User: The target is methylmalonyl-CoA epimerase from Chloroflexota.

Target sequence: MPFKIDHIAIVVENIEDALHVYRDALGLPLERIEDVPIEGVRTAFLPLPNGGGEIELVQPTQPDTGVAKFLRKRGEGIHHICLTVNDIEAAMRTLSARGLQVLEETPRLGAQGQKYVFIHPKSAHGVLLELYEKPE

Starting minibinder: NISPEEEVKYQIKLLKDLKKDVDDKKLKKEIDKFIKKAEKELEKIKKSDLSKEDKEEEYRKLANGLKMNYKAFLSEYLMNQ

Predicted structure:
Amino acid sequence: MPFKIDHIAIVVENIEDALHVYRDALGLPLERIEDVPIEGVRTAFLPLPNGGGEIELVQPTQPDTGVAKFLRKRGEGIHHICLTVNDIEAAMRTLSARGLQVLEETPRLGAQGQKYVFIHPKSAHGVLLELYEKPE
Amino acid sequence: NISPEEEVKYQIKLLKDLKKDVDDKKLKKEIDKFIKKAEKELEKIKKSDLSKEDKEEEYRKLANGLKMNYKAFLSEYLMNQ
């Protein structure tokens, strides 16, 4: 059951400072920055080559948000990793049998009808894992 | 498929469901304040003079921000259990 990376979300204090690493040093292209002021979040999207997923740099811009709380409590770092699978129900059964805490008994549905689930971060050394169904 | 406006409502519902599960009073209050801000913004977009196309873009942005903050609140809740 092969997993592929959809995205890695990294909370940072300042996107422009982080771009010195991810865009300038590592050479990843900056596709766009999306600012959602009322939600207190800015996100920079940096796709990896050959369909290898993308880096999402997430900057809190207001103090009373979940992202801001993460930054205050844990500092900069990876917030979550989203992986894709062909068959999410099969993945849920397999991962549960291997001892991971799959949060949902049935997949959630996103806006585009896509199926997804979360894995408890204590199963993954403190990282929230998201599984996203993407049929080949 | 649901509209971008319906996506916002769905994301707000997820936050409300999470709030019900949270026992920590401080976190519950933080999530509640966040929900109320999102509800006000949803209504503001709905009542605005923006074209239908521009409203849908604002809803999409709002939904994306809600998704990110939902994951952040969820992770905080789960790690504190």

Advisor: Every structure and binding effect here is a computational prediction, not a measurement.

User: The first variant has L14F, E41D, L66N and E76L. Binder L14 grazes target R108, E41 touches I38, L66 touches E39, and E76 forms a salt bridge with K73. Is binding lower or higher afterward?

Advisor: Much lower, by prediction. Binder F14 rests on target R108, D41 nears the like-charged E39, and N66 hardly reaches it. L76 lies against target K69, F70, K73 and R74 without pairing any charge. Poorer charge matching may contribute.

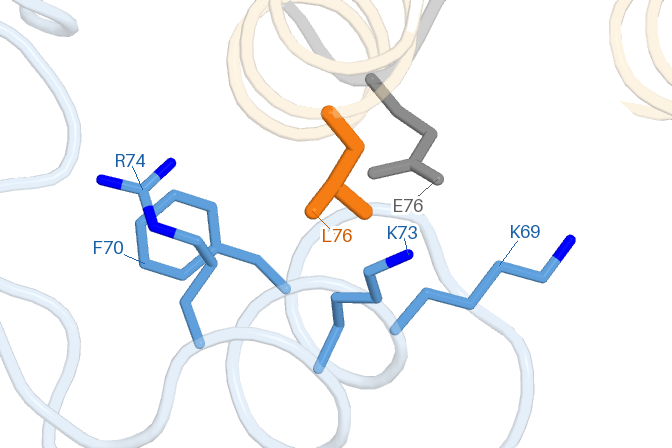
E76L is shown near target K69, F70, K73 and R74, with the old side chain gray, the new orange and target residues blue. Throughout, dashed lines are the polar contacts of just the one model drawn; the text counts only contacts that most of the models share.

User: Binder K71 pairs with target E130 and touches H80 and F118, while A72 sits against G66 and V67. Is K71H with A72P a neutral change?

Advisor: No, it is predicted to be very detrimental. H71 hydrogen-bonds to target H79 and H80 but loses the salt bridge. P72 adds contact with H79, yet proline lacks a backbone amide hydrogen and probably strains the binder's third helix.

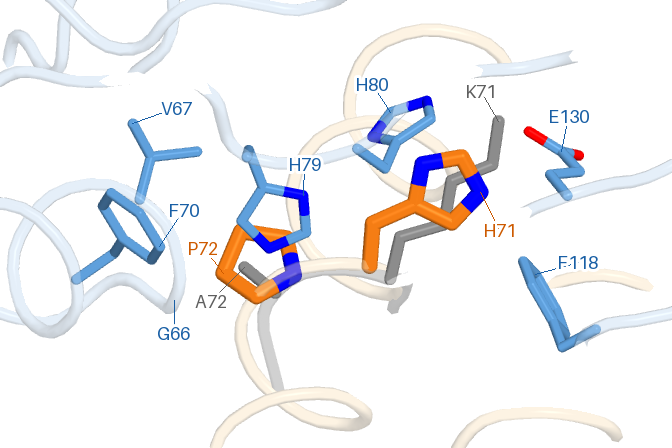
K71H and A72P are shown with target G66, V67, H79, H80 and E130.

User: Binder E41 touches target I38, A72 touches G66 and V67, and R60 and E76 pair with E34 and K73. Would E41L, R60M, A72V and E76I leave binding unaffected?

Advisor: No, predicted binding drops sharply. L41 keeps target I38 and V72 adds F70 and H79, but M60 and I76 give up both salt bridges. The extra nonpolar contact apparently cannot compensate.

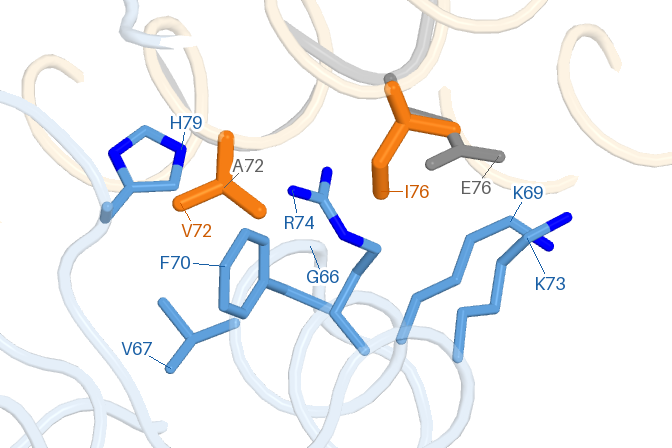
A72V and E76I appear beside target V67, K69, F70, K73 and H79.

User: Binder I2 makes a backbone hydrogen bond with target A111, K71 pairs with E130, and N80 skims K73. Does the I2F, K71D, N80D variant hold on more tightly?

Advisor: Seemingly not; its modelled grip loosens greatly. F2 shifts to target L109, and D80 gains a salt bridge with K73. D71 places a negative charge beside target E130, and that repulsion is a likely cost.

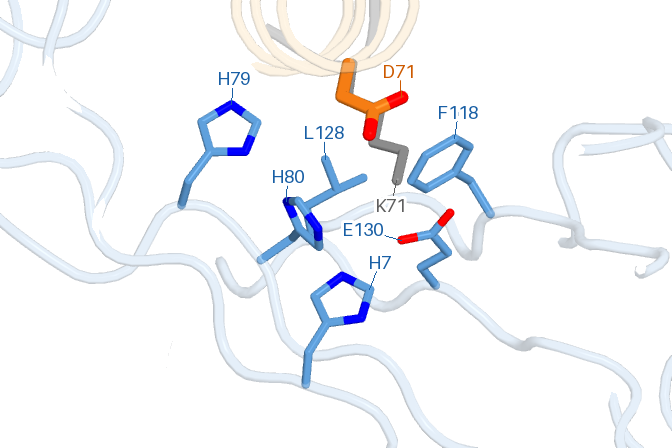
K71D is shown among target H80, F118 and E130.

User: Is binding lower or higher after I2V and K71F, which replace those same partners of target A111 and E130?

Advisor: The prediction is far lower. V2 trades target A111 for L109. F71 nestles against target H79, H80, F118, L128 and E130 without a salt bridge, suggesting that this site needs charge more than bulk, though the lost backbone bond may also matter.

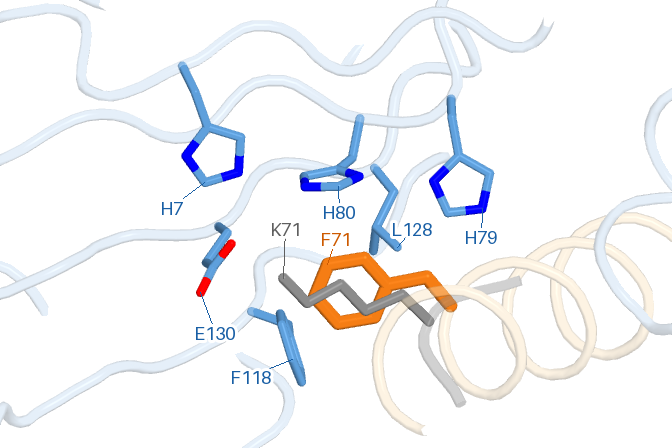
K71F appears with target H79, H80, F118, L128 and E130.

User: Binder E41 rests on target I38, and S75 only brushes R74, H79, P121 and L128. Are E41Q and S75H together neutral?

Advisor: No, they are predicted to be beneficial, and this becomes the best design so far. Q41 still touches target I38. H75 fits against target F70, R74, H79 and P121 and hydrogen-bonds to the G126 backbone. Its ring plausibly fills space that serine leaves empty, while Q41 removes a negative charge near target E39.

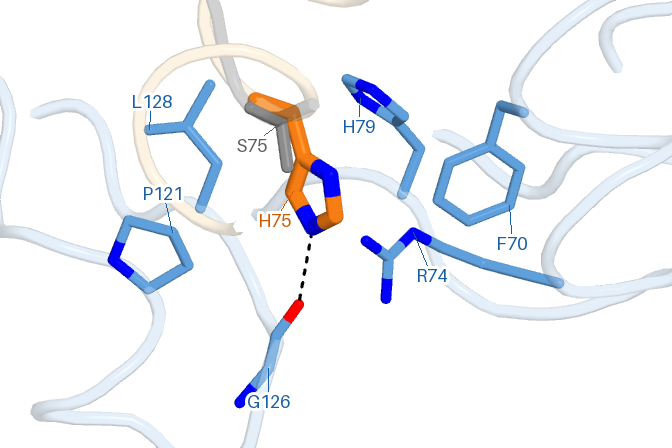
S75H is shown with target F70, R74, H79, P121 and G126.

User: In that design, binder N1 grazes target Q112, I2 touches A111, K61 touches E34, and Q11 has no stable partner. Would N1S, I2M, Q11Y and K61L leave binding unaffected?

Advisor: No, binding is expected to rise, and all four carry forward. S1 settles against target Q112, M2 restores the backbone bond to A111 lost in the previous step, and L61 touches E34 and V36. Y11 makes no lasting contact. A better-seated N-terminus may explain the gain.

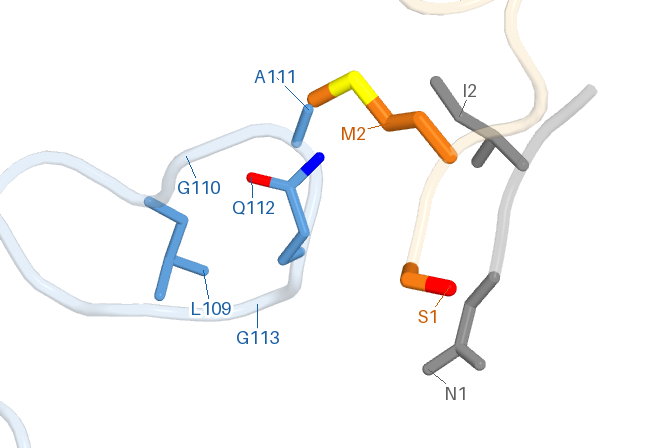
I2M and N1S appear beside target A111 and Q112.

User: Binder E30 and E76 pair with target K69 and K73, K37 hydrogen-bonds to Q62, and L66 lies against E39. Does the E30R, K37Y, L66R, E76Y variant hold on more tightly?

Advisor: Seemingly not; its computed grip is much looser. R30 and R66 form salt bridges with target D64 and E39, but both lysine pairings and the Q62 bond disappear. R30 also approaches target K69 and R72, a positive patch that probably prefers acidic partners.

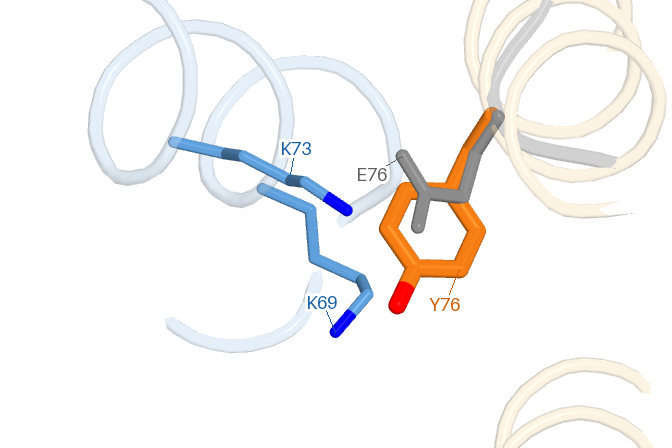
E76Y is shown beside target K69 and K73.

User: Binder Q41 touches target I38, L62 touches E39, and K13 has no regular contact. Is binding lower or higher after K13S, Q41H and L62A?

Advisor: Higher in the prediction, making this the best design so far. On the second helix, H41 touches target I38 and E39 and hydrogen-bonds to the latter. A62 only skims the target, and S13 stays unengaged. The new bond may help, perhaps with alanine making room.

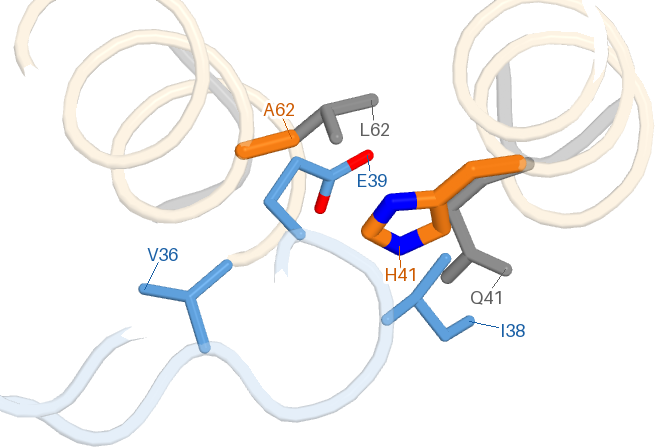
Q41H and L62A appear with target V36, I38 and E39.

User: Binder R60 pairs with target E34, G65 grazes V36, E39 and V41, and M79 lies against R74, P121, K122 and G126. Is combining R60N, G65Y and M79D neutral?

Advisor: No, it is computed to be strongly detrimental. N60 loses target E34, and D79 exchanges its packing for a salt bridge with R74. Y65 presses on target E39, G40 and V41, while binder F34, L66 and N69 lose their E39 contacts, which suggests crowding.

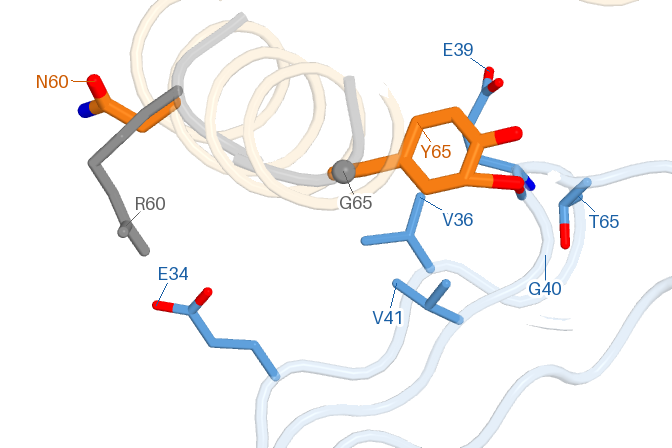
G65Y and R60N are shown with target E34, E39, G40 and V41.

User: Binder A38 brushes target E39, K71 pairs with E130, and L78 touches L103, H120 and P121. Would A38K, K71H and L78R leave binding unaffected?

Advisor: No, predicted binding falls steeply. K38 pairs with target E39, but binder F34, H41 and L66 stop packing there. R78 keeps its neighbors while losing a backbone bond to target H120. H71 again lacks the E130 salt bridge, a likely contributor.

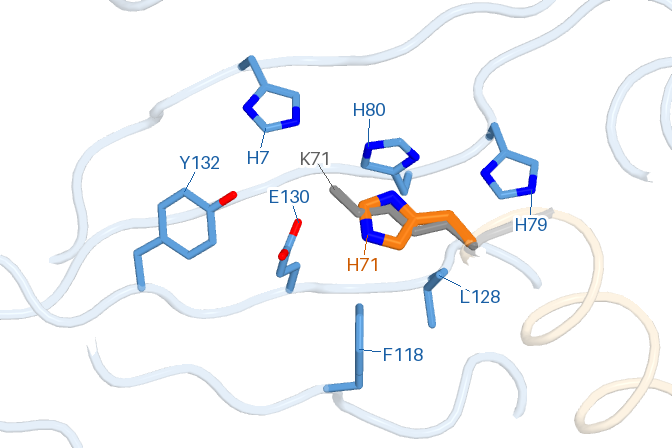
K71H appears among target H80, F118, E130 and Y132.

User: Binder N64 hydrogen-bonds to target E34, and G65 sits lightly by V36, E39 and V41. Does the N64D, G65Y variant hold on more tightly?

Advisor: Seemingly not; its modelled hold is far weaker. D64 brings a like charge to target E34. Y65 contacts target V36, E39, G40 and V41, and other binder residues again lose E39. Repulsion and crowding could both be responsible.

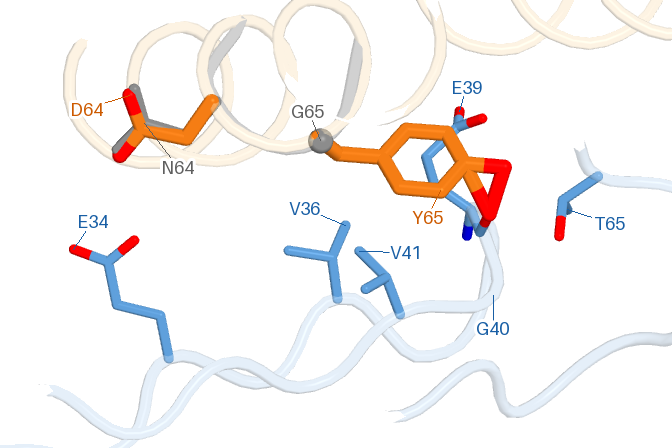
G65Y and N64D are shown with target E34, V36, E39 and V41.

User: Binder L14 skims target R108 and Y116, R60 pairs with E34, and M79 touches R74, P121, K122 and G126. Is binding lower or higher after L14K, R60K and M79Y?

Advisor: Lower, as modelled. K14 just grazes target Y116, K60 loses E34 despite keeping its charge, and Y79 loses P121 and K122. Arginine's reach and methionine's flexibility may suit these sites better.

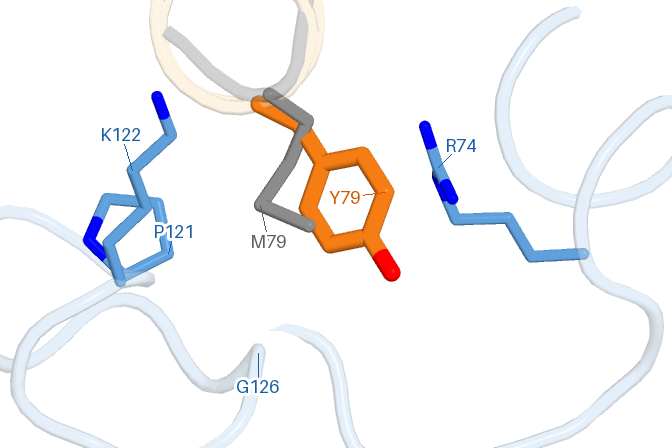
M79Y appears beside target R74, P121, K122 and G126.

User: Binder E76 touches target K69 and pairs with K73, N80 brushes K73, and K9 has no stable partner. Are K9L, E76D and N80S together neutral?

Advisor: Yes, they are predicted to be about neutral, and are not carried forward. L9 and S80 make no lasting contact, while D76 forms salt bridges with both target lysines. Either acid seems to serve here.

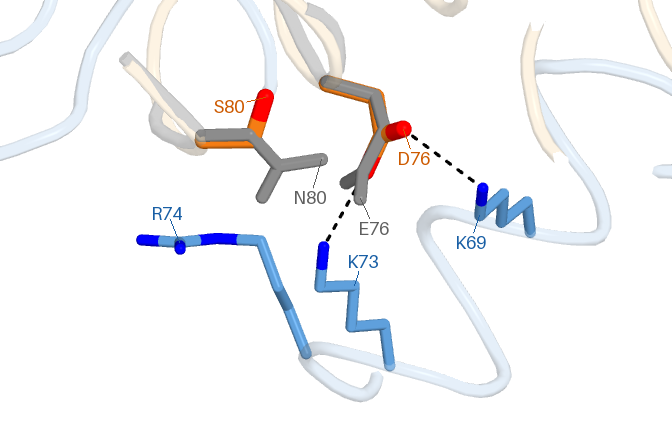
E76D and N80S are shown with target K69, K73 and R74.

User: Binder S1 touches target Q112, F34 touches E39 and T65, K44 grazes I38, and N64 hydrogen-bonds to target E34. Would S1D, F34E, K44H and N64I leave binding unaffected?

Advisor: No, binding is expected to drop. D1 keeps target Q112, H44 has no regular contact, and I64 touches target E34 without the hydrogen bond. The binder's new E34 sits near target E39, which loses its bond to binder H41. Disruption around these target acids is the likely cost.

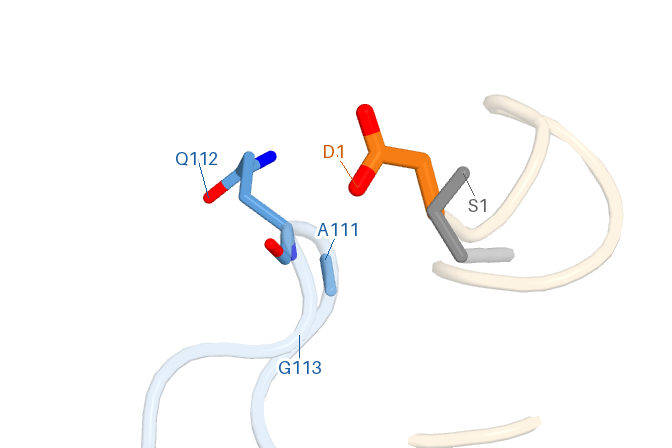
S1D appears beside target A111, Q112 and G113.

User: Binder G65 skims target V36, E39 and V41, Y70 hydrogen-bonds to R108 and touches F118, and H75 lies among F70, R74, H79 and P121. Does the G65K, Y70Q, H75S variant hold on more tightly?

Advisor: Seemingly not; its predicted grip loosens greatly. K65 contacts target E39 and V41 as binder F34 and L66 lose E39. Q70 has no stable partner, and S75 hardly reaches the target. Losing both rings and crowding position 65 probably add up.

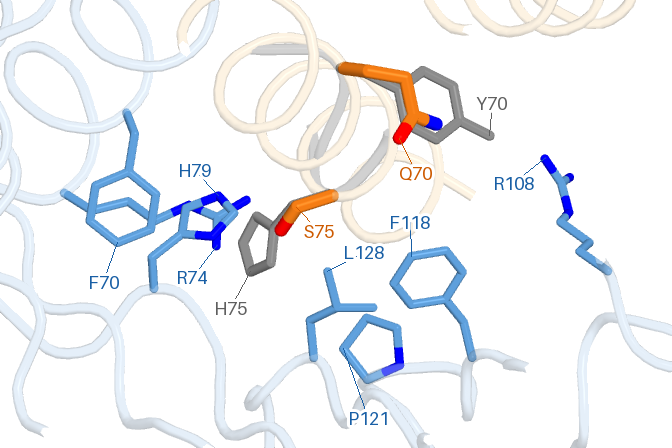
H75S and Y70Q are shown with target F70, R74, H79, R108 and F118.

User: Which design is best overall?

Advisor: It carries N1S, I2M, Q11Y, K13S, E41H, K61L, L62A and S75H. It is predicted to bind far better than the start, with a confidently modelled interface.

Final sequence: SMSPEEEVKYYISLLKDLKKDVDDKKLKKEIDKFIKKAEKHLEKIKKSDLSKEDKEEEYRLAANGLKMNYKAFLHEYLMNQ

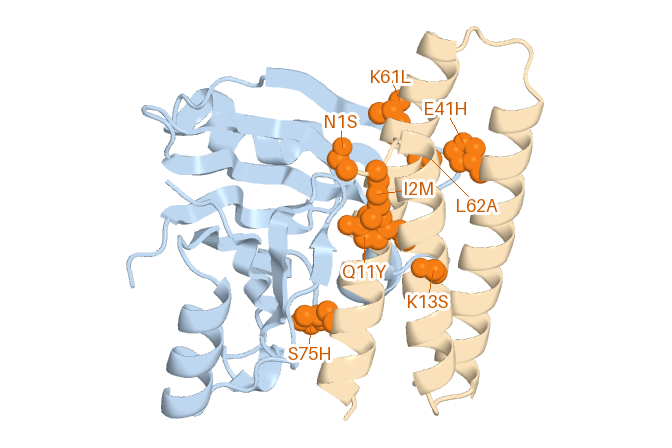
The final complex shows the target in pale blue and the binder in pale orange, with side chains that differ from the start as orange spheres.

User: What does this target want from a binder?

Advisor: Every variant combines mutations, so individual preferences are inferred. The predictions favor an interface carried by the binder's third helix, with matched charges: lysine at 71 for target E130, arginine at 60 for E34, and an acid at 76 for K69 and K73. They also favor histidine at 75 to fill the space by target F70 and H79, nonpolar L78 and M79 near P121, and hydrogen bonds from binder N64 and Y70 to target E34 and R108. Binder M68 and N69 make central contacts but are untested.

Around that core, the predictions favor binder F34 and H41 against target E39, acidic E30 beside K69, and an N-terminal backbone bond to A111. They disfavor bulk at binder position 65, proline at 72, acids facing target E34, E39 or E130, and trading established salt bridges for extra nonpolar contact.